The target is a DUF4878 domain-containing protein from the Nitrospinae/Tectomicrobia group.

Target sequence (residues cited without a prefix): MAHLRSIRVGLAVGILGLWACGPGASTPEGIARRFMDRYYVAIDLRGARELCTGLALSKIDQQLELTRGVEINLDTRKPDVRYRLVDFKERGKLRKVFLFEGEVRVPKAGTYKKRCLITLREKGGAWKVSNFADQDTS

Starting antibody Fv (heavy chain H: and light chain L:, each numbered sequentially): VH: QVQLQQSGPGLVKPSQTLSLTCTVAGGSISSIYLSWSWIRQPAGKGLEWIGRIDYRGSTDYNPSLKSRVTISVDTSKNQFSLRLSSVTAEDTAVYYCARVLNIEPIDIIILDVWGKGTTVTVSS VL: AIRMTQSPSSLSASVGDRVTITCQASQDISDELNWYQQKPGKAPKLLIYVASKLYTGVPSRFSGSGFGTDFTFTISSLQPEDIATYYCQQSYSDVWTFGQGTKLEIK

Folding the sequences together gives this model.
């Protein structure tokens, strides 16, 4: 069963909302990859939140509440995360589901593999992450 | 077992505000996997979704009723409520509260627990 | 809003009959279609979700199928306790809608 113990040590907000949006960045796959980058790689909960709706938004808000007031050491304890897309499925025109495999390298603790399922739906003319779930596989 | 216990007056005069409360028994209202909904059914007719609320107060309303409806939540009392303003005879119906469950790992939505209903008559 | 149209509006059948009810959505809703049973004087009960999955405790004579816009609900062998009105409901969009209902009676 999916366990919601993915509380991450969040990054202090990257100050710059850079103009990183290209045509690929607004596609369902582009949004899914930006979520992977912000949530899993950068541990940027607020940045990930911008991509979310529905249950995904609720999950991130819960994590933000749990980490309120906690100072985070970003340089020495942040896991190194790399990922690849392993599967993609459509659920009608308005929902897309992406399966990523992630490798999480934790200093002094080892390497773990995860399967990350990212569900998107179209909301207000834009693709948003409506749910995410992950599971350790190693 | 979660049960939904409805309360509120069954008779409301035209132009007044209909106010109903639903109490969650046997479980907590405060879960990210749950939201809470009101549905109504005029006598001999079908079901009409009114709206929903989550435990943090985020709402979605049926556009047909949005200008007159307010749904609220009180987590300290494990309750959520419906207010429907400026009622007319057309608002006469049985009103149900229901639990909305999100099913993992994708966002599948079901209404898995229903209250028994409150008959509300709008009469002058 | 997504309109849900059920057919037939009502029907009569004998105990033991196979009963089929259809539901059509005005646009593609994938498999995000639920079926509810409402017995007279009672609240609705969930029977089937995601078009085809039986909710816990629901007898196996109930089944559902479909994807996209066309959905079917079947009772394989009608029982006296199955007298009810049946509703389909889509949860695909942010504005949930029900079919108009199908009233099932015993001959």
């Amino acid at each position: 069963m999916a366990h919601l113990r993915s509380i991450r040590v969040g990054l202090a907000v990257g100050i710059l909302g850079l103009w990183a949006c290209g045509p690929g960045a607004s596609t369902p796959e582009g949004i899914a990859r930006r979520f992977m980058d912000r949530y899993y790689v950068a541990i940027d909960l607020r940045g990930a939140r911008e991509l979310c709706t529905g249950l995904a938004l609720s999950k991130i808000d819960q994590q933000l509440e749990l980490t309120r007031g906690v100072e985070i050491n970003l340089d020495t304890r942040k896991p190194d995360v790399r990922y690849r897309l392993v599967d993609f499925k459509e659920r009608g025109k308005l929902r897309k589901v992406f399966l990523f495999e992630g490798e999480v390298r934790v200093p002094k603790a080892g390497t773990y593999k995860k399967r990350c399922l990212i569900t998107l739906r179209e909301k207000g003319g834009a693709w948003k992450v409506s749910n995410f779930a992950d599971q350790d596989t190693s | 077992q979660v049960q939904l216990q409805q309360s509120g007056p069954g008779l409301v005069k035209p132009s007044q505000t209909l106010s109903l409360t639903c109490t969650v028994a046997g479980g907590s209202i405060s879960s990210i996997y749950l939201s809470w909904s009101w549905i109504r059914q005029p006598a001999g007719k079908g079901l009409e979704w009114i709206g929903r609320i989550d435990y943090r107060g985020s709402t979605d309303y049926n556009p047909s009723l949005k200008s007159r409806v307010t749904i609220s939540v009180d987590t300290s009392k494990n309750q959520f409520s419906l207010r429907l303003s400026s009622v007319t005879a057309e608002d006469t119906a049985v009103y149900y509260c229901a639990r909305v469950l999100n099913i993992e790992p994708i966002d599948i939505i079901i209404l898995d627990v229903w209250g028994k209903g409150t008959t509300v008559t709008v009469s002058s | 809003a997504i309109r849900m149209t059920q057919s037939p509006s009502s029907l009569s059948a004998s105990v033991g009959d196979r009963v089929t009810i259809t539901c059509q959505a005005s646009q593609d809703i994938s498999d995000e279609l639920n079926w509810y049973q409402q017995k007279p004087g009672k609240a609705p009960k969930l029977l089937i979700y995601v078009a085809s999955k039986l909710y816990t405790g629901v007898p196996s004579r109930f089944s559902g199928s479909g994807f996209g816009t066309d959905f079917t609900f079947t009772i394989s062998s009608l029982q006296p306790e199955d007298i009810a009105t049946y509703y389909c409901q889509q949860s695909y969009s942010d504005v949930w809608t029900f079919g108009q209902g199908t009233k099932l009676e015993i001959k």

All structures and binding effects below are model predictions, and experiments might show otherwise.

Step 1 is L:D28A, in CDR-L1, and predicted binding is reduced. The aspartate only grazes G92 and K93 of the target, while the alanine makes no lasting contact and the antibody adopts a different pose. An acid near this basic patch may help orient the binder, although such light contacts do not fully explain the loss. The starting design remains the running best.

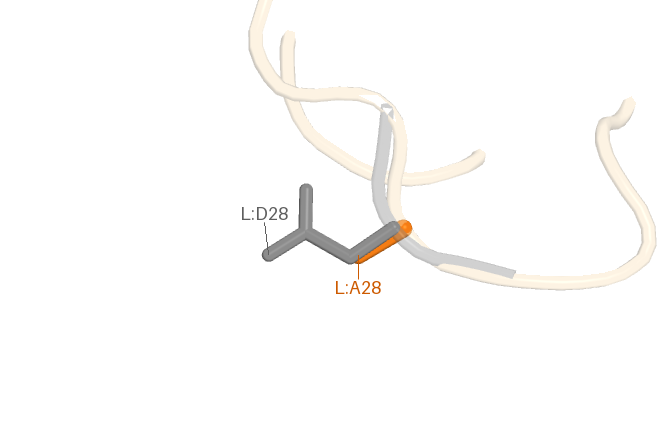
L:D28A, with the old binder laid onto the new pose and no target residue close enough to draw; close-ups show old side chains in gray, new ones in orange and target residues in blue. Throughout, dashed lines are the polar contacts of just the one model drawn; some don't hold up in repeat predictions, and the text doesn't count them.

Step 2, H:Y33V in CDR-H1, is computed to be strongly unfavorable. The tyrosine rests against L55 in a target helix, and with valine the complex cannot be modelled reliably. Valine is hydrophobic too, but probably lacks the reach and broad face that the ring offers to the leucine. The swap is dropped.

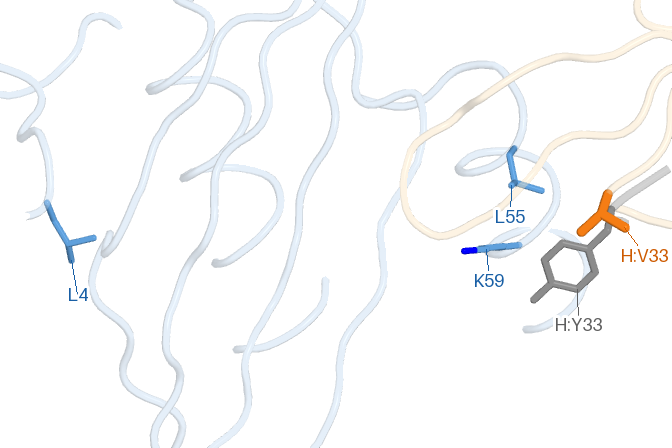
H:Y33V with target residues L4, L55 and K59.

Step 3 combines H:N102F/H:P105A/L:S30Y, and the variant is expected to be a much weaker binder. In the running best, H:N102 lies against L55 and L:S30 against R91, while H:P105 covers L117 and hydrogen-bonds to N131 through its backbone. The variant has no dependable pose. The new rings may crowd the interface, or losing proline may loosen CDR-H3, but these effects cannot be separated. None of the swaps is kept.

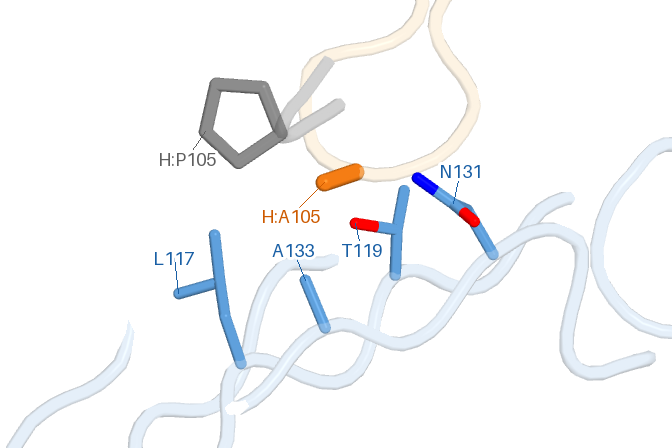
H:P105A laid onto the earlier design's pose, with target L117, T119, N131 and A133.

In step 4, L:D31L sharply reduces predicted binding. This CDR-L1 aspartate forms a salt bridge with R91 on a target strand, and the leucine variant cannot be placed with confidence. Leucine is similar in size but uncharged, which suggests that pairing with the arginine is what matters here. The aspartate stays.

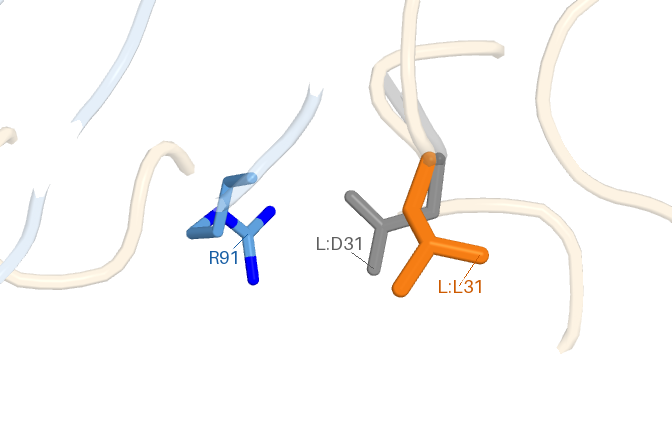
L:D31L laid onto the earlier design's pose, with target R91.

Step 5 tests L:V50I in CDR-L2, leaving predicted binding essentially unchanged. Valine has no persistent contact with the target. The slightly longer isoleucine just reaches R91, while L:Y92 loses its packing against R95. This peripheral site seems to tolerate an extra carbon without benefiting from it, and valine is retained.

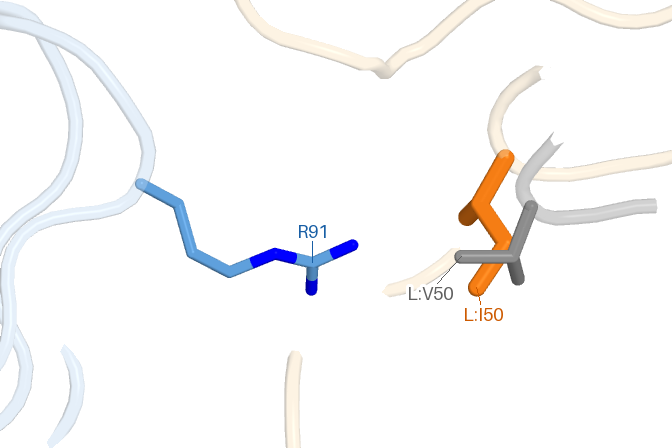
L:V50I with target R91.

With L:S93E in step 6, predicted binding is improved. The CDR-L3 serine brushes R121, and the glutamate brushes both R95 and R121, while neighboring L:Y92 loses a backbone hydrogen bond to R121. Extra negative charge plausibly suits these arginines, but no new salt bridge appears, so the contacts explain little of the gain. This variant becomes the running best.

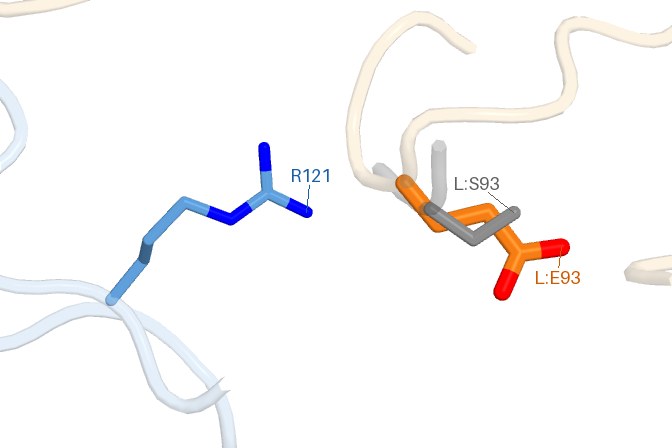
L:S93E with target R121.

Step 7, H:I106F/L:D31I/L:D94T, is computed to be highly unfavorable. Beforehand, H:I106 leans on R91 and makes a backbone hydrogen bond to N131, L:D31 pairs with R91, and L:D94 forms salt bridges with R121 and K123. No reliable complex emerges afterward. Given step 4, a hydrophobic residue at L:31 might be enough to explain this, leaving the individual costs of the other swaps unknown. The set is discarded.

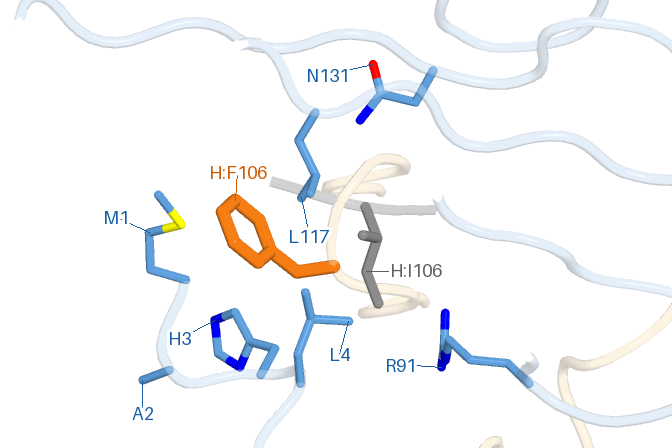
H:I106F laid onto the earlier design's pose, with target residues including R91, L117 and N131.

Step 8 introduces H:I32T/L:S30L/L:E93D, and predicted binding is reduced. H:I32 in CDR-H1 spans L55, S58, K59 and Q62 along the target helix, whereas threonine gives up L55 and hydrogen-bonds to Q62. L:L30 keeps R91 and adds G92, and L:D93 only skims L94 and R121. Elsewhere, H:R56 meets L57 and H:D60 pairs with K123, while L:Y92 regains its backbone bond to R121 but loses its hold on R95. Lost contact with L55 and R95 may outweigh the additions, though no single swap can be blamed. The running best stands.

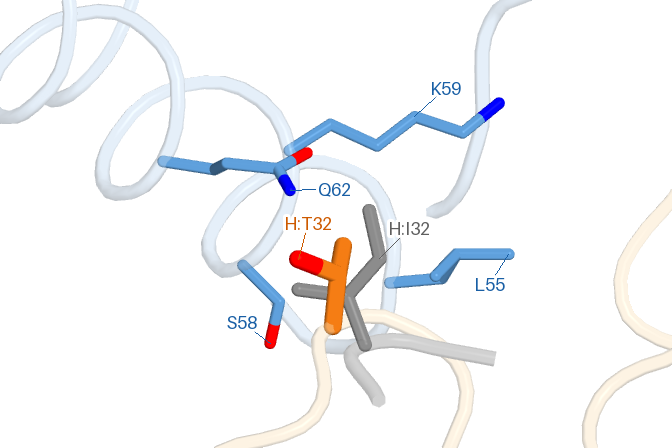
H:I32T with target L55, S58, K59 and Q62.

The H:I106L/L:W96F variant of step 9 is expected to be a far weaker binder. The contacts of H:I106 with R91 and N131 give way to an uncertain pose, and L:W96 in CDR-L3 has no stable target contact to begin with. Both swaps look conservative, but moving the isoleucine's branch could disturb CDR-H3, and a smaller ring could leave the loops less well supported. Either could be responsible, and neither is kept.

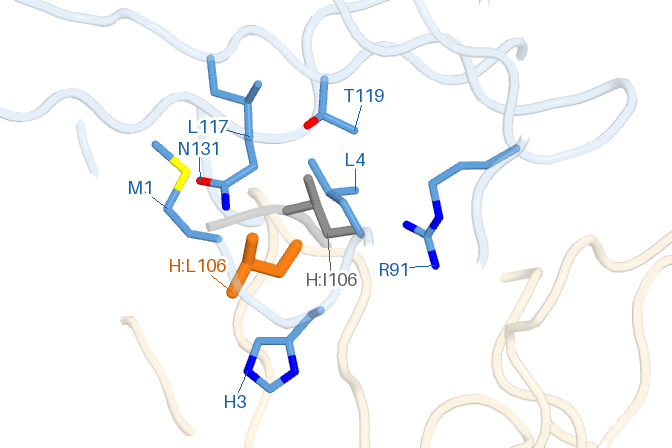
H:I106L laid onto the earlier design's pose, with target residues including R91, L117, T119 and N131.

Step 10 is H:I32L alone, which is computed to be unfavorable. Leucine keeps S58 and Q62 but loses L55 and K59, and the hydrogen bond from H:D107 to S130 also disappears. Since the two side chains are isomers, the difference probably lies in how their shapes fit the helix. Isoleucine stays.

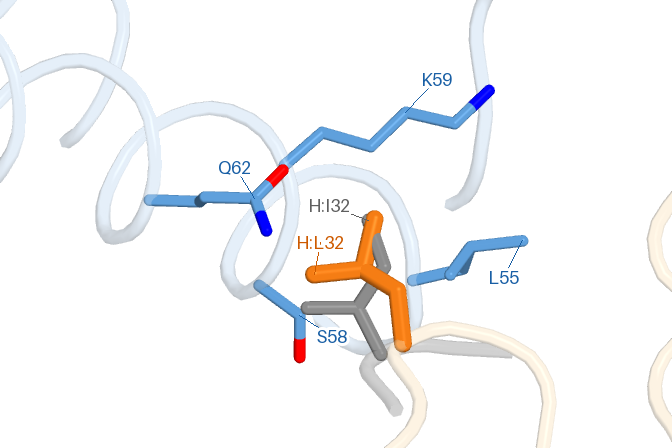
H:I32L with target L55, S58, K59 and Q62.

For step 11, H:D107Y/L:S30R/L:S91Y, predicted binding is reduced. H:D107 in CDR-H3 forms a salt bridge with R95 and a hydrogen bond with S130. The variant docks differently, with H:Y107 lying against V106 and bonding to R77 through its backbone. L:R30 no longer holds R91, and L:91 trades a faint contact with R95 for one with R77. Removing an acid and adding a base probably makes the arginine-rich site less attractive. The swaps are not carried forward.

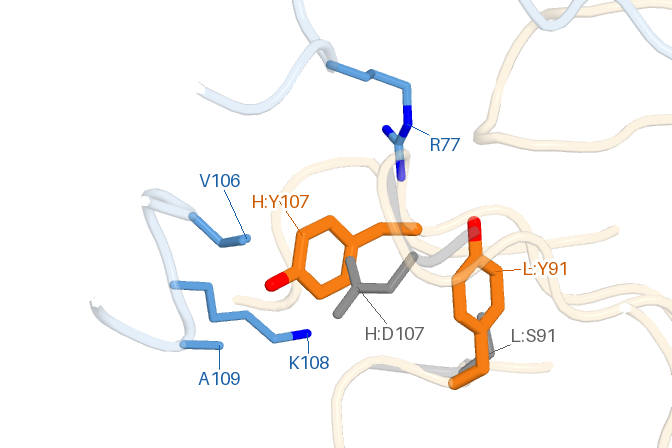
H:D107Y/L:S91Y, with the old binder laid onto the new pose, beside target R77, V106, K108 and A109.

Step 12 pairs H:N102Q/L:D31E, and the result is expected to be a stronger binder. Each side chain grows by a methylene and keeps its functional group. H:Q102 still lies against L55, L:E31 preserves the salt bridge to R91 and adds packing against it, and H:D107 gains a backbone hydrogen bond to R95. The added reach may allow a closer fit, but the gain belongs to the pair. Both swaps enter the running best.

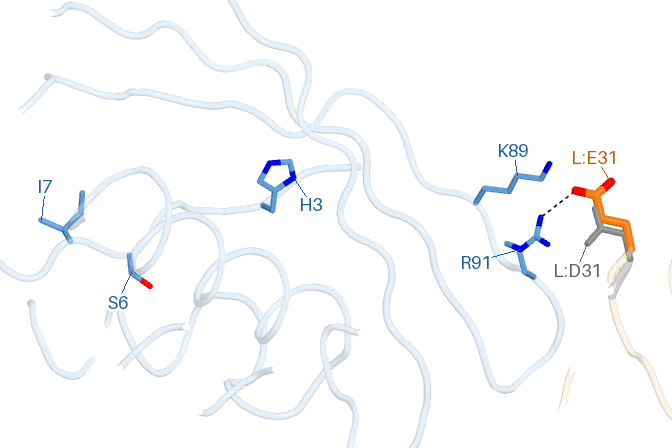
L:D31E with target residues including K89 and R91.

Step 13 applies H:I32L to this new background, and predicted binding is again reduced. Here isoleucine and leucine both touch L55, S58 and K59, but the hydrogen bonds from H:R56 to S58 and from the H:I106 backbone to N131 are lost. As in step 10, bonding suffers away from the swap, suggesting that isoleucine helps seat the heavy chain as a whole. It is retained.

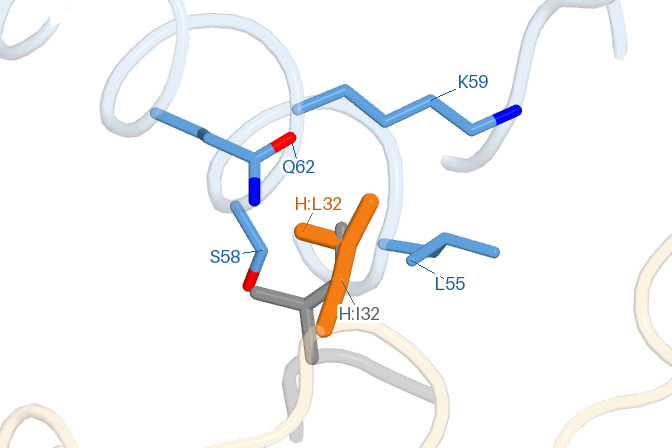
H:I32L with target L55, S58, K59 and Q62.

In step 14, H:I109E/L:E31D/L:E32Q is computed to be favorable. H:I109 in CDR-H3 has no regular target contact, while the glutamate comes lightly against R121. L:D31 restores the original residue and keeps the R91 salt bridge. L:Q32 replaces salt bridges to R91 and R95 with hydrogen bonds and lies along R95, and H:D107 adds packing against S130. A neutral amide may satisfy these arginines with less repulsion among the binder's acids, though no swap is isolated. This becomes the running best.

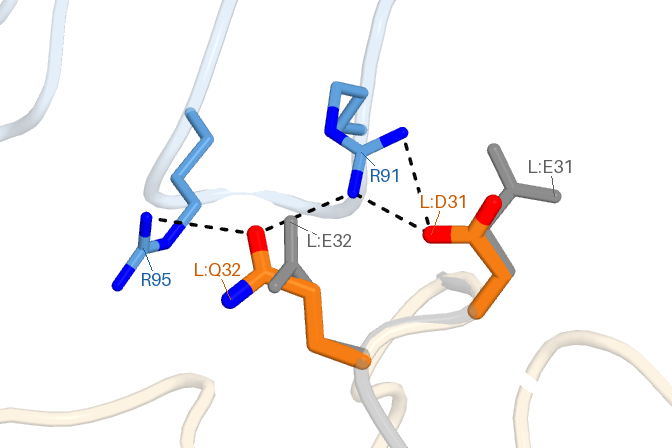
L:E32Q/L:E31D, with the old binder laid onto the new pose, beside target R91 and R95.

Step 15 makes H:Y33Q/H:E109R, and predicted binding is greatly reduced. The pose changes, with H:Q33 meeting Q63 instead of L55, and H:R109 losing the light contact with R121. Losing the ring is a likely cause in view of step 2, and placing an arginine near R121 may add repulsion. Both swaps are dropped.

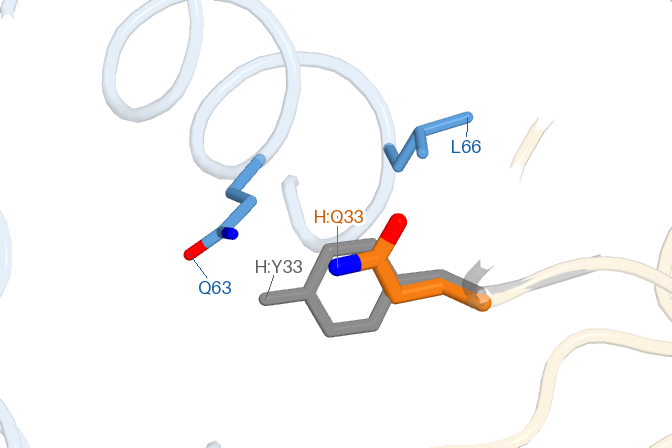
H:Y33Q, with the old binder laid onto the new pose, beside target Q63 and L66.

Step 16, the reversion L:E93S, leaves predicted binding about the same. Either residue only grazes R95 and R121. H:R56 gains contact with D61, and L:Y92 loses contact with G92. The advantage seen in step 6 thus appears to depend on background, perhaps because H:E109 now supplies an acid near R121. The running best keeps its glutamate.

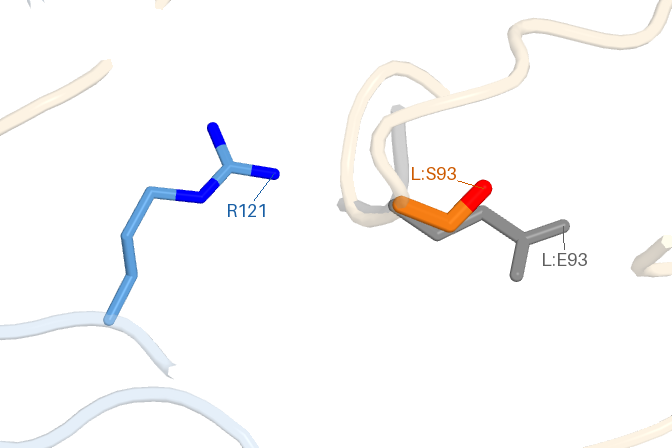
L:E93S with target R121.

With L:D28Y/L:S30E in step 17, the design is expected to be a much weaker binder. L:E30 adds a salt bridge to R91, but L:Y28 loses the aspartate's slight contact with G92. The heavy chain also loses contacts between H:I32 and Q62, H:E104 and N131, and H:P105 and L117. The CDR-L1 changes may pull the antibody out of register, and removing L:D28 is also unfavorable in step 1, but the swaps' separate roles are unresolved. Neither is kept.

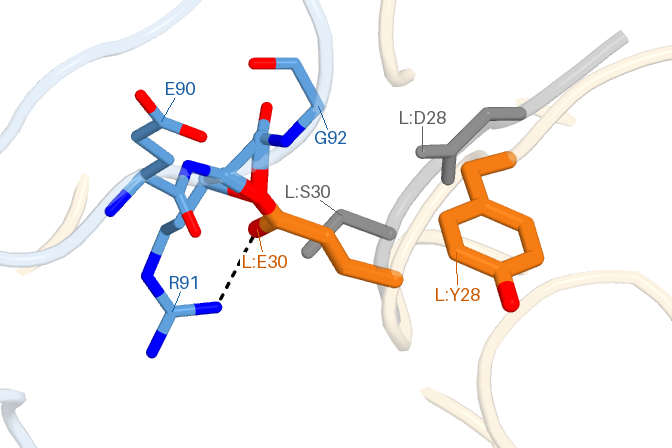
L:S30E/L:D28Y with target E90, R91 and G92.

The overall best design is that of step 14. It differs from the start by H:N102Q/H:I109E/L:E32Q/L:S93E, has a confidently modelled interface and is expected to be a much stronger binder.

Final sequence: VH: QVQLQQSGPGLVKPSQTLSLTCTVAGGSISSIYLSWSWIRQPAGKGLEWIGRIDYRGSTDYNPSLKSRVTISVDTSKNQFSLRLSSVTAEDTAVYYCARVLQIEPIDIEILDVWGKGTTVTVSS VL: AIRMTQSPSSLSASVGDRVTITCQASQDISDQLNWYQQKPGKAPKLLIYVASKLYTGVPSRFSGSGFGTDFTFTISSLQPEDIATYYCQQSYEDVWTFGQGTKLEIK

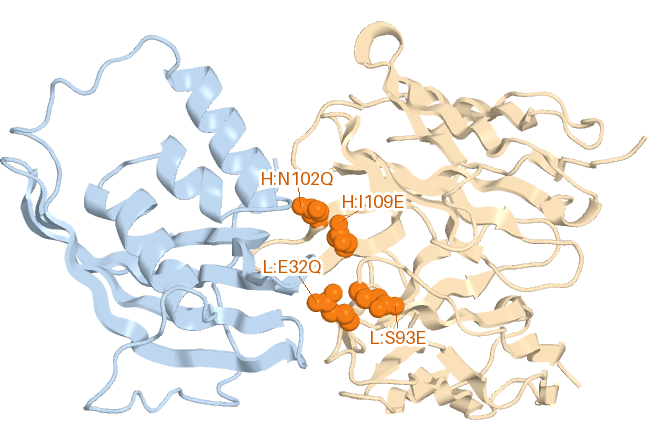
The final complex, with the target in pale blue, the binder in pale orange and side chains that differ from the start as orange spheres.

The predictions favor a binder that fits the target helix around L55 while meeting the basic strands with acidic and polar groups. At the helix, they prefer isoleucine at H:32 and tyrosine at H:33, with H:Q102 also covering L55, H:R56 bonding to S58 and H:E104 pairing with K59. On the strands, H:P105 and H:I106 provide compact hydrophobic contacts with L117, V97 and R91, and their backbones bond to N131.

The basic residues are matched by an acid at L:31 for R91, H:D107 for R95, L:D94 for R121 and K123, and H:D60 for K123. Neutral glutamine serves at L:32, and L:Y92 packs and hydrogen-bonds along the stretch from R91 to R95. Several of these residues are supported only by modelled contacts or combined swaps, while L:50 and L:93 show some tolerance.

The predictions argue against removing the ring at H:33, substituting leucine at H:32, making L:31 hydrophobic or giving up L:D28. Less conclusively, they disfavor reshaping H:105 to H:107 and adding arginines opposite the basic patch. An extra salt bridge is no guarantee of better predicted binding when the fit elsewhere loosens.